Changes to a nanobody against a Thermomonas GIY-YIG nuclease family protein

The target was a GIY-YIG nuclease family protein from Thermomonas.

Target sequence: MPSARHGPAFLYVLRMSGAEDLLKVGLTADPVARWSGFHRRWFEAFDLERSLLVETESRRDAQRLETALHRLLKEHGCPVPLTMRAFAGGATEWYRGASAAARGFVARCGDEGFTVHADARPHVASAMYAQRHMLASVLDQVARNERDGVLTPEEIAAVRDLADAHRAFGAELSALIPADVLELLRLDDQAGGG

Starting nanobody, numbered sequentially along the chain: QVQLVESGGGLVRTGGSLRLSCAASGSSVKILIVKWYRQAPGLQREWIATIGPFGLKYYASSVEGRFTGSRENEETVYLYLNNLEPEDTAVYYCEVFLESDDEYYWGQGTQVTVSS

Predicted starting complex, target first:
């Protein structure tokens, strides 16, 4: 029977990259899965070093924390940023100028015994590392299909975005796949690494 | 209430093909990510395919070139199984991440049996 997974969850405070203090607040069973749906280049569109997580043992706890945080940040509410208007399900719960208040809330969750992350990057890095061998297989498979000319530009772009996401969290593509595959897919080491 | 139904399994001879379906129903469902798994008798569940947002699709090496995932619409995805071998015999499961719920759901599985 189909069923929801009613286990661990996260409260997240996702900060947009850039100078303006813009936050998206929500809950999810999987921050990486959720954030990957917000933007094809999620790993750089959001400032994950300045993004926050609170781990909870249940979705109910995450909902309680989310509700409390929305109430705390009520005066900071703002419309969805124009750069994000294309995302269904992400149109609400945006806040401007709220980072200090959100960080204080998350610190208090830590005082209450929740596991908290004042920097979301290590969580994402661990998730990406766990999938590194799958990445190698994917890149090899795509290279064969690209040689045969059967991929659309969209399909190629999606795989490059996946590879770039892994690089953003420390993957060494040259250690995973041959240099000719990297060159064919335009993933060889570029100045600045993107 | 979300309902997730896999279908399309069955008995097929070596070299045959099947189309598995994973369909979510409920109010305003949208599948963001689908992962396909299979579990042969006595073995651990094995990941075989992911269909993600923005055109992302990829496969385990054991099925690459033979299996193809596709998104029919926001509620339904398919996995096409081609050139099936007896080693592909397993219960096939979809796991979906729904955008509306920010949560994972498993289907109950559909049996695929490949005879020689």
């Amino acid at each position: 029977m189909p069923s929801a997974r009613h286990g661990p969850a996260f409260l997240y405070v996702l900060r947009m990259s850039g100078a303006e203090d813009l936050l998206k607040v929500g809950l999810t069973a999987d921050p990486v899965a959720r954030w990957s749906g917000f933007h094809r280049r999620w790993f750089e569109a959001f400032d994950l070093e300045r993004s926050l997580l609170v781990e909870t043992e249940s979705r109910r706890d995450a909902q309680r924390l989310e509700t409390a945080l929305h109430r705390l940040l009520k005066e900071h509410g703002c419309p969805v940023p124009l750069t994000m208007r294309a995302f269904a399900g992400g149109a609400t719960e945006w806040y401007r100028g709220a980072s200090a208040a959100a960080r204080g809330f998350v610190a208090r969750c830590g005082d209450e015994g929740f596991t908290v992350h004042a920097d979301a990057r290590p969580h994402v890095a661990s998730a990406m590392y766990a999938q590194r061998h799958m990445l190698a297989s994917v890149l090899d498979q795509v290279a064969r299909n690209e040689r045969d000319g059967v991929l659309t530009p969209e399909e190629i772009a999606a795989v490059r975005d996946l590879a770039d996401a892994h690089r953003a969290f420390g993957a060494e593509l040259s250690a995973l796949i041959p240099a000719d595959v990297l060159e064919l897919l335009r993933l060889d080491d570029q100045a600045g690494g993107g | 209430q979300v309902q997730l139904v896999e279908s399309g399994g069955g008995l097929v001879r070596t070299g045959g093909s099947l189309r598995l379906s994973c369909a979510a129903s409920g109010s305003s469902v949208k599948i963001l990510i689908v992962k396909w798994y299979r579990q042969a008798p006595g073995l651990q569940r094995e990941w075989i395919a992911t269909i993600g947002p923005f055109g992302l699709k990829y496969y385990a090496s054991s099925v690459e070139g033979r299996f193809t995932g596709s998104r029919e619409n926001e509620e339904t995805v398919y996995l096409y199984l081609n050139n099936l071998e007896p080693e592909d015999t397993a219960v096939y499961y979809c796991e979906v991440f729904l955008e509306s719920d920010d949560e994972y759901y498993w289907g109950q599985g559909t049996q695929v049996t490949v005879s020689s």

All structures and shifts in binding described here came from prediction, not from measurement.

The first design made the CDR3 changes E95N/F97K/D101E and was predicted to bind far more weakly than the starting nanobody, which served as the baseline. Originally, the binder's F97 lay against A33 and R34 in a target helix, D101 made a backbone hydrogen bond to target R59, and E95 grazed target R5. The variant could not be placed reliably on the target, so its contacts were unknown. A lysine beside R34 may have been repelled, but no one change could be blamed.

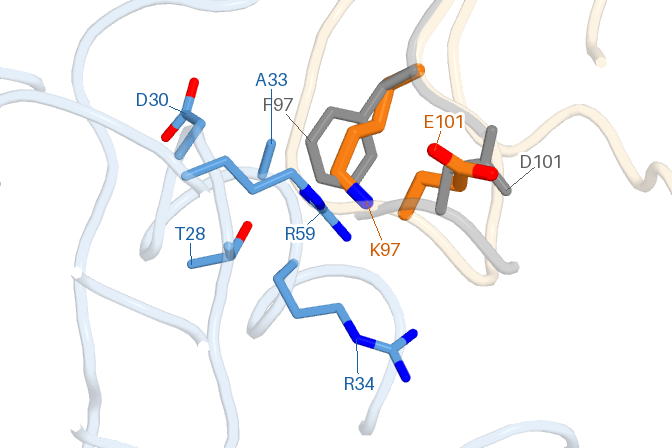
F97K and D101E are shown with the variant laid onto the baseline pose near target A33, R34 and R59, with old side chains gray, new ones orange and target residues blue. In every panel, a dashed line is a polar contact in that particular model; only those that persist from model to model count as bonds in the text.

With E103Y/Y104L/Y105I, further along CDR3, the modelled interaction became much weaker. The binder's E103 had formed a salt bridge with target R59 and a hydrogen bond to the backbone of target R5, whereas tyrosine simply rested on target R5 and A29. Binder Y104 had paired backbones with R5 and hydrogen-bonded to target D30, but leucine found no lasting partner. Position 105 moved from target A4 to R5. Losing these polar contacts together probably loosened the loop.

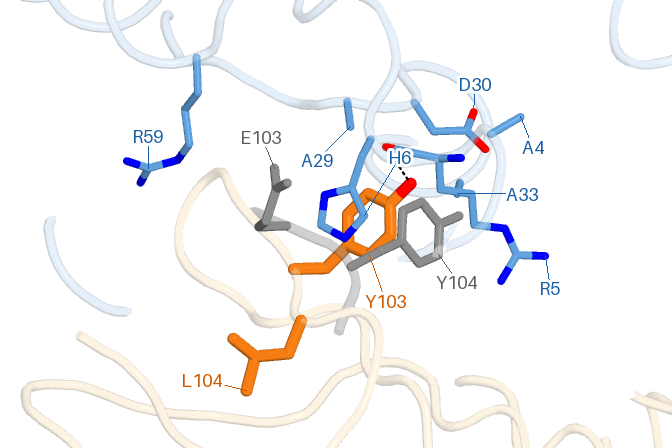
E103Y and Y104L are shown with target R5, A29, D30 and R59.

E95S alone, at the start of CDR3, gave a poorer predicted binder. The glutamate had only brushed target R5, and serine made no stable contact. Elsewhere, binder E99 exchanged its salt bridge with target R34 for a backbone hydrogen bond. A negative charge at 95 may have helped at a distance on this arginine-rich surface, although its direct contacts explained little.

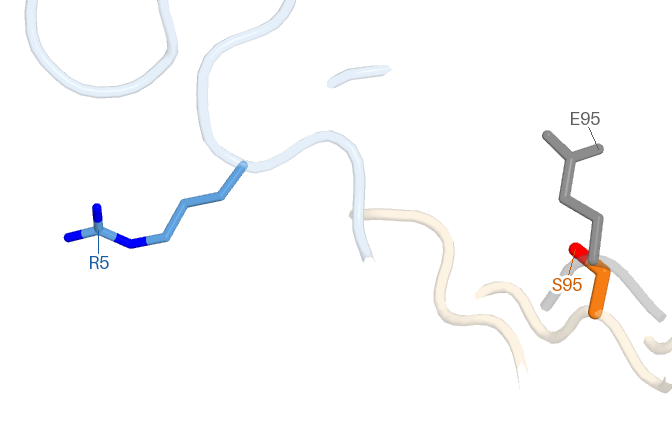
E95S is shown beside target R5.

The calculation also disfavored F97D in CDR3. The ring had covered target A33 and R34, while aspartate hardly reached them. The nanobody shifted, losing the contacts of its L56, E99 and D101 with target A158, R34 and R59, respectively. An acid near an arginine can look attractive, but this position seemed to need a broad nonpolar surface.

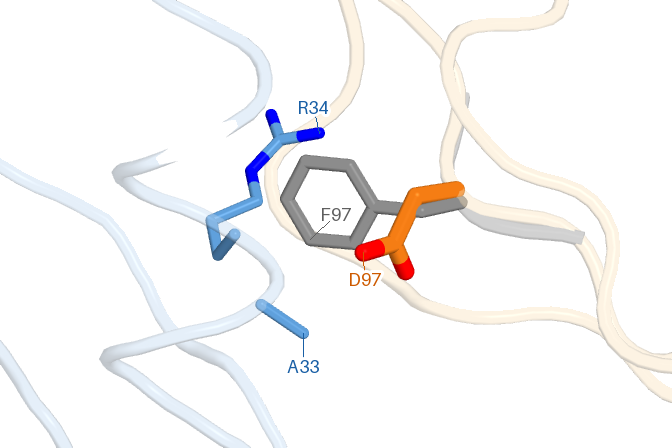
F97D is shown with target A33 and R34, the old binder laid onto the new pose.

L32S/Y58I/E99D, with a change in each CDR, was expected to be a weaker binder. The binder's L32 had sat against target G37, which serine only skimmed. Binder Y58 had spanned target M134 and V138, but isoleucine reached only V138. Aspartate at 99 kept the salt bridge with target R34. Reduced packing was therefore a plausible cause, though the changes were not separated.

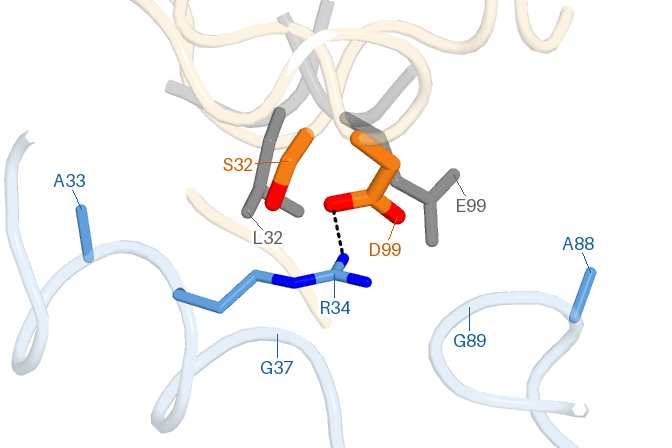
E99D and L32S are shown with target A33, R34, G37 and G89.

D101V in CDR3 left predicted binding essentially unchanged, and it was not kept. Valine preserved the backbone hydrogen bond to target R59, and the neighboring binder residue D102 gained one to the same arginine. A contact made through the main chain can survive a very different side chain, which likely explained the tolerance.

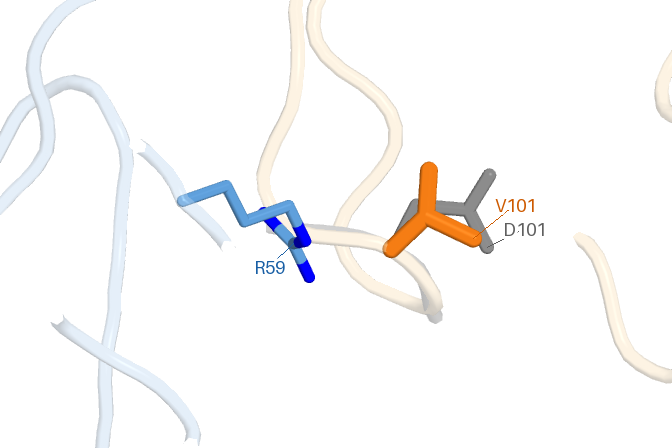
D101V is shown beside target R59.

One residue along, D102F was a much poorer predicted binder. The aspartate had nestled against target T28 and R34, paired backbones with target A29 and formed a salt bridge with R34. Phenylalanine retained the packing and backbone pairing but not the salt bridge. This suggested that nonpolar bulk could not replace a polar partner for the arginine.

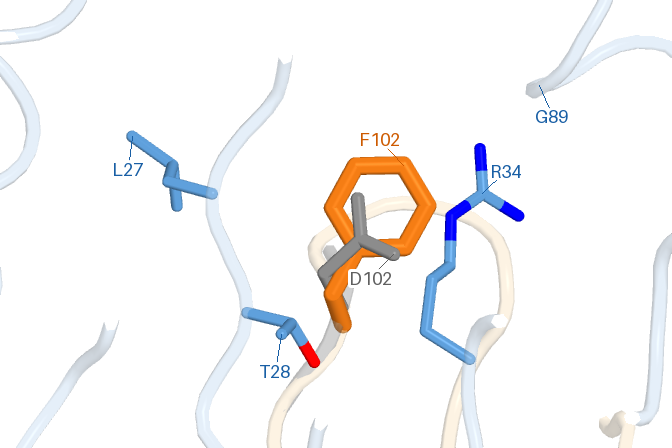
D102F is shown with target L27, T28, R34 and G89.

D102T was predicted to bind more weakly than the baseline, by a smaller margin than D102F. Threonine likewise kept the packing and backbone pairing, and it added a hydrogen bond to target R59. However, target R34 lost its salt bridges with binder positions 102 and 99, the latter making a backbone hydrogen bond instead. The new bonds apparently did not make up for the lost charge pairing.

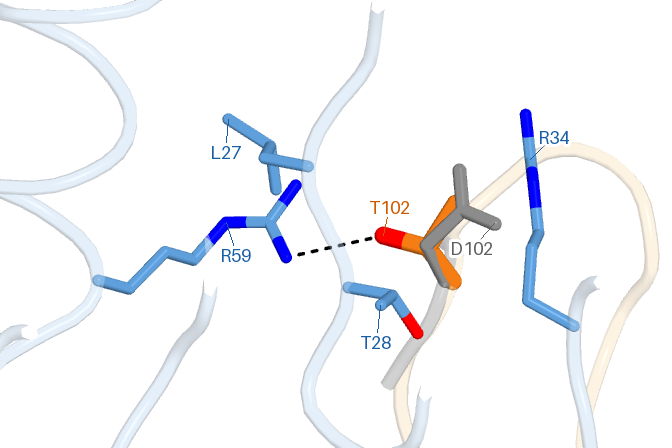
D102T is shown with target L27, T28, R34 and R59.

In CDR2, F54L/G55S was strongly disfavored by the calculation. The binder's F54 had lain across target G37, H39 and R40, where a helix gives way to a loop. Leucine left that patch and touched target A158 instead. Binder G55 had been at the edge of contact with target E154 and A158, and serine held on to neither. Loss of the ring was a likely cause, though this design alone could not establish it.

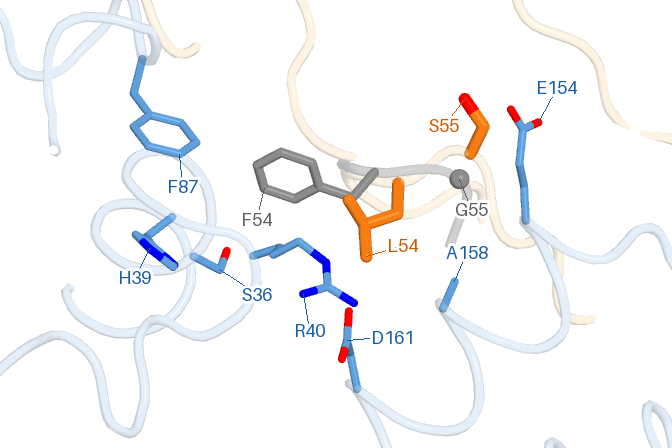
F54L and G55S are shown with target H39, R40, F87, E154 and A158.

I33F/S100D, in CDR1 and CDR3, was expected to bind about as well as the baseline and was not carried forward. Phenylalanine leaned on target A33 as isoleucine had, and neither serine nor aspartate at binder position 100 engaged the target consistently. Binder Y105 lost its contact with target A4, with no evident net cost.

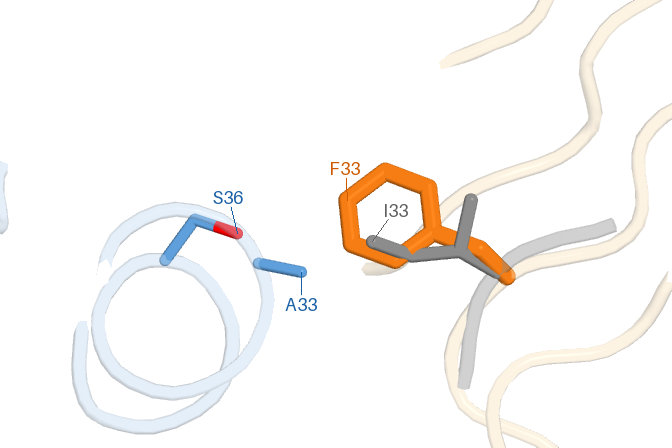
I33F is shown with target A33 and S36.

The modelled interaction grew far weaker with P53Q/D102R/E103I, spanning CDR2 and CDR3. In the baseline, binder P53 touched target G37, while D102 and E103 formed salt bridges with target R34 and R59, respectively. No dependable arrangement emerged for the variant. Removing both acids and adding a positive charge near those arginines could well have caused repulsion, but the part played by each change remained unknown.

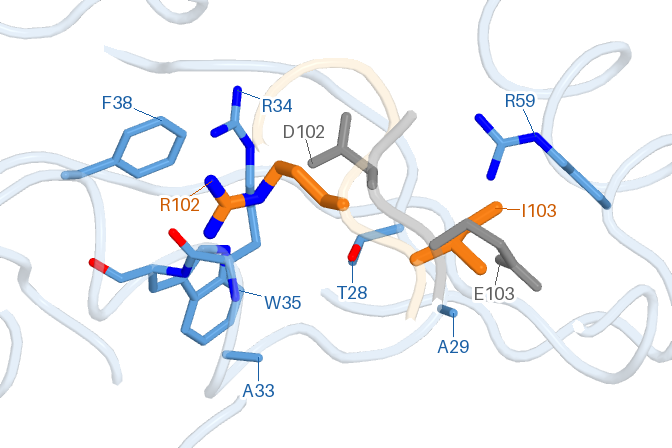
D102R and E103I are shown with the variant laid onto the baseline pose near target T28, A29, R34 and R59.

L32Q in CDR1 was expected to be a weaker binder. Glutamine stayed against target G37, like leucine, and even added a hydrogen bond to the backbone of target A33, so the contacts did not explain the result. One possibility was that stripping water from the amide cost more than the bond returned. A preference for a nonpolar residue would also fit the earlier design containing L32S.

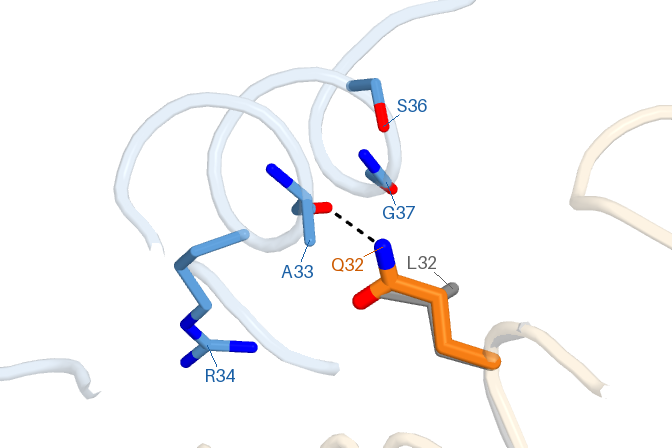
L32Q is shown with target A33, R34, S36 and G37.

F54I, a single change in CDR2, was predicted to bind much more weakly. Like leucine before it, isoleucine gave up target G37, H39 and R40 for target A158. Binder L56 gained a contact with target V159, evidently too little to compensate. With position 54 now isolated, the flat aromatic ring appeared to fit this patch in a way that smaller, branched side chains could not.

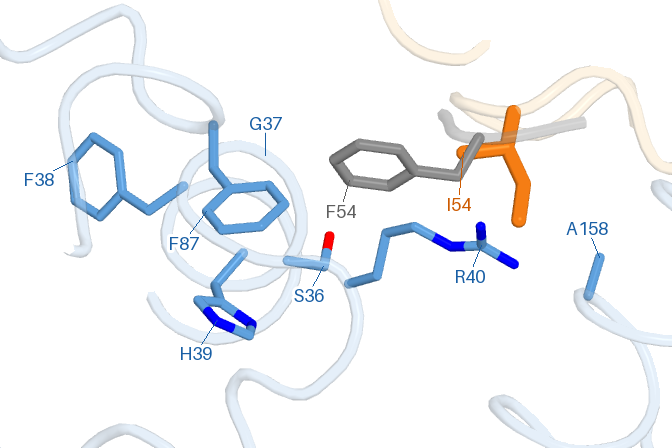
F54I is shown with target G37, H39, R40, F87 and A158.

I33L in CDR1 was favored by the calculation and became the new baseline. Isoleucine had rested on target A33, whereas leucine scarcely met it, so the contacts offered no explanation. The two side chains differ in where they branch, and leucine may have suited the shape of the binder's own loop better.

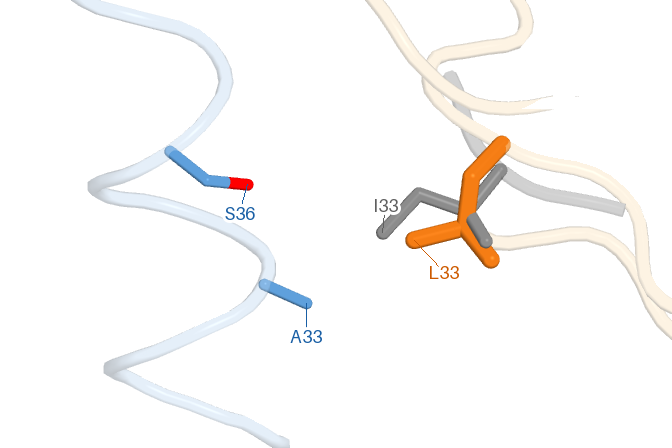
I33L is shown with target A33 and S36.

Built on that baseline, L33Y/S100N/E103D was a better predicted binder, and all three changes were carried forward. In CDR1, tyrosine restored close contact with target A33 and added a hydrogen bond to target S36, which the side chains previously tried there could not make. In CDR3, position 100 still had no regular partner. Binder E103 had bonded to the backbone of target H6 in this baseline and formed a salt bridge with target R59, while the shorter aspartate lay against target A29. Binder P53 also lost touch with target G37. The tyrosine's bond may have outweighed these losses, but it was not tested alone.

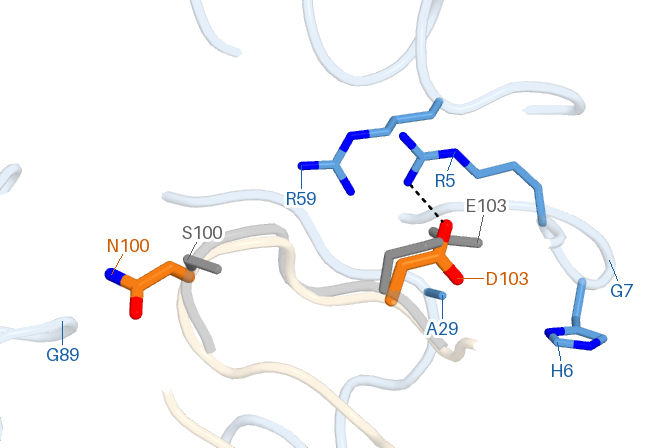
E103D and S100N are shown with target R5, H6, A29, R59 and G89.

With N100D/D102S in CDR3, the modelled interaction became stronger, and both changes were kept. Where asparagine had been idle, binder D100 formed a salt bridge with target R34. Serine at 102 replaced the aspartate's salt bridge to R34 with a hydrogen bond, kept the contacts with target T28 and A29, and hydrogen-bonded to the backbone of target L27. Binder D103 also gained a salt bridge with target R59. The changes may have cooperated, with D100 taking over the charge pairing while a small polar residue fitted against the target strand. That would fit D102F and D102T, which had no replacement acid, and the earlier S100D, which found no partner while D102 was present.

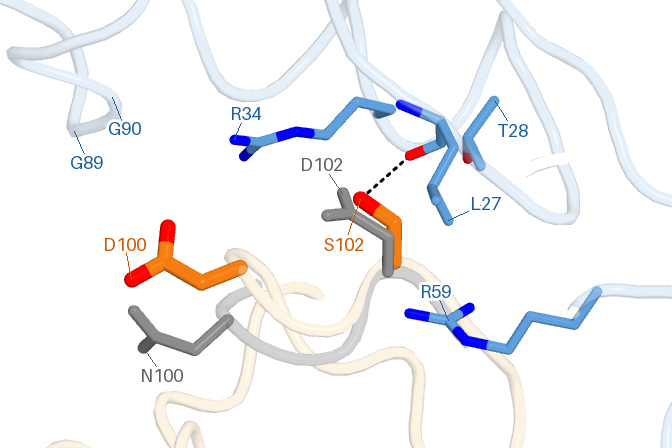
D102S and N100D are shown with target L27, T28, R34 and R59.

This design was the best overall. It differed from the starting nanobody by I33Y/S100D/D102S/E103D and was predicted to bind far more tightly, with a confidently modelled interface.

Final sequence: QVQLVESGGGLVRTGGSLRLSCAASGSSVKILYVKWYRQAPGLQREWIATIGPFGLKYYASSVEGRFTGSRENEETVYLYLNNLEPEDTAVYYCEVFLEDDSDYYWGQGTQVTVSS

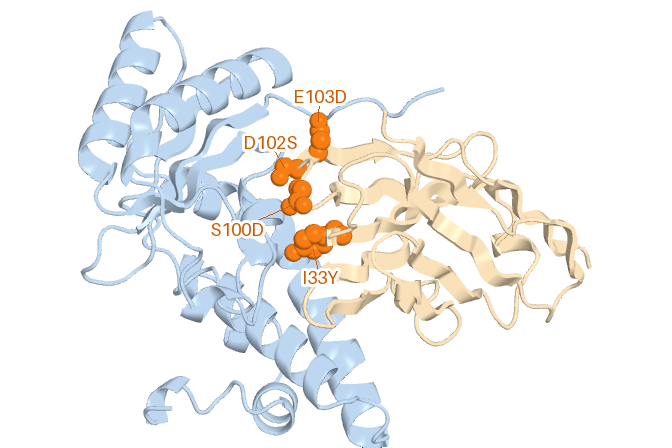
The whole final complex is shown with the target pale blue, the binder pale orange and the side chains of I33Y/S100D/D102S/E103D as orange spheres.

Taken together, the predictions favored an acidic CDR3 facing the target's arginines. In the best design, binder E99 and D100 paired with target R34, D101 with target R59, and D103 with target R5 and R59, although position 101 had earlier tolerated valine. Position 102 did best with a small polar partner for R34, either aspartate or serine accompanied by D100. Glutamate was preferred to serine at 95.

Around these charges, the calculation favored aromatic packing, most clearly binder F54 on target G37, H39 and R40, and binder F97 on target A33 and R34. It also preferred leucine at binder position 32, against G37. The best design placed its Y33 at target A33 and S36, Y58 at target M134 and V138, and Y104 at target D30, though support for these tyrosines came only from combined changes. The choices to avoid, as predicted, were branched aliphatic residues at 54, charged residues at 97, polar residues at 32, bulky or positive residues at 102, and the removal of an acid from beside target R34 without supplying another.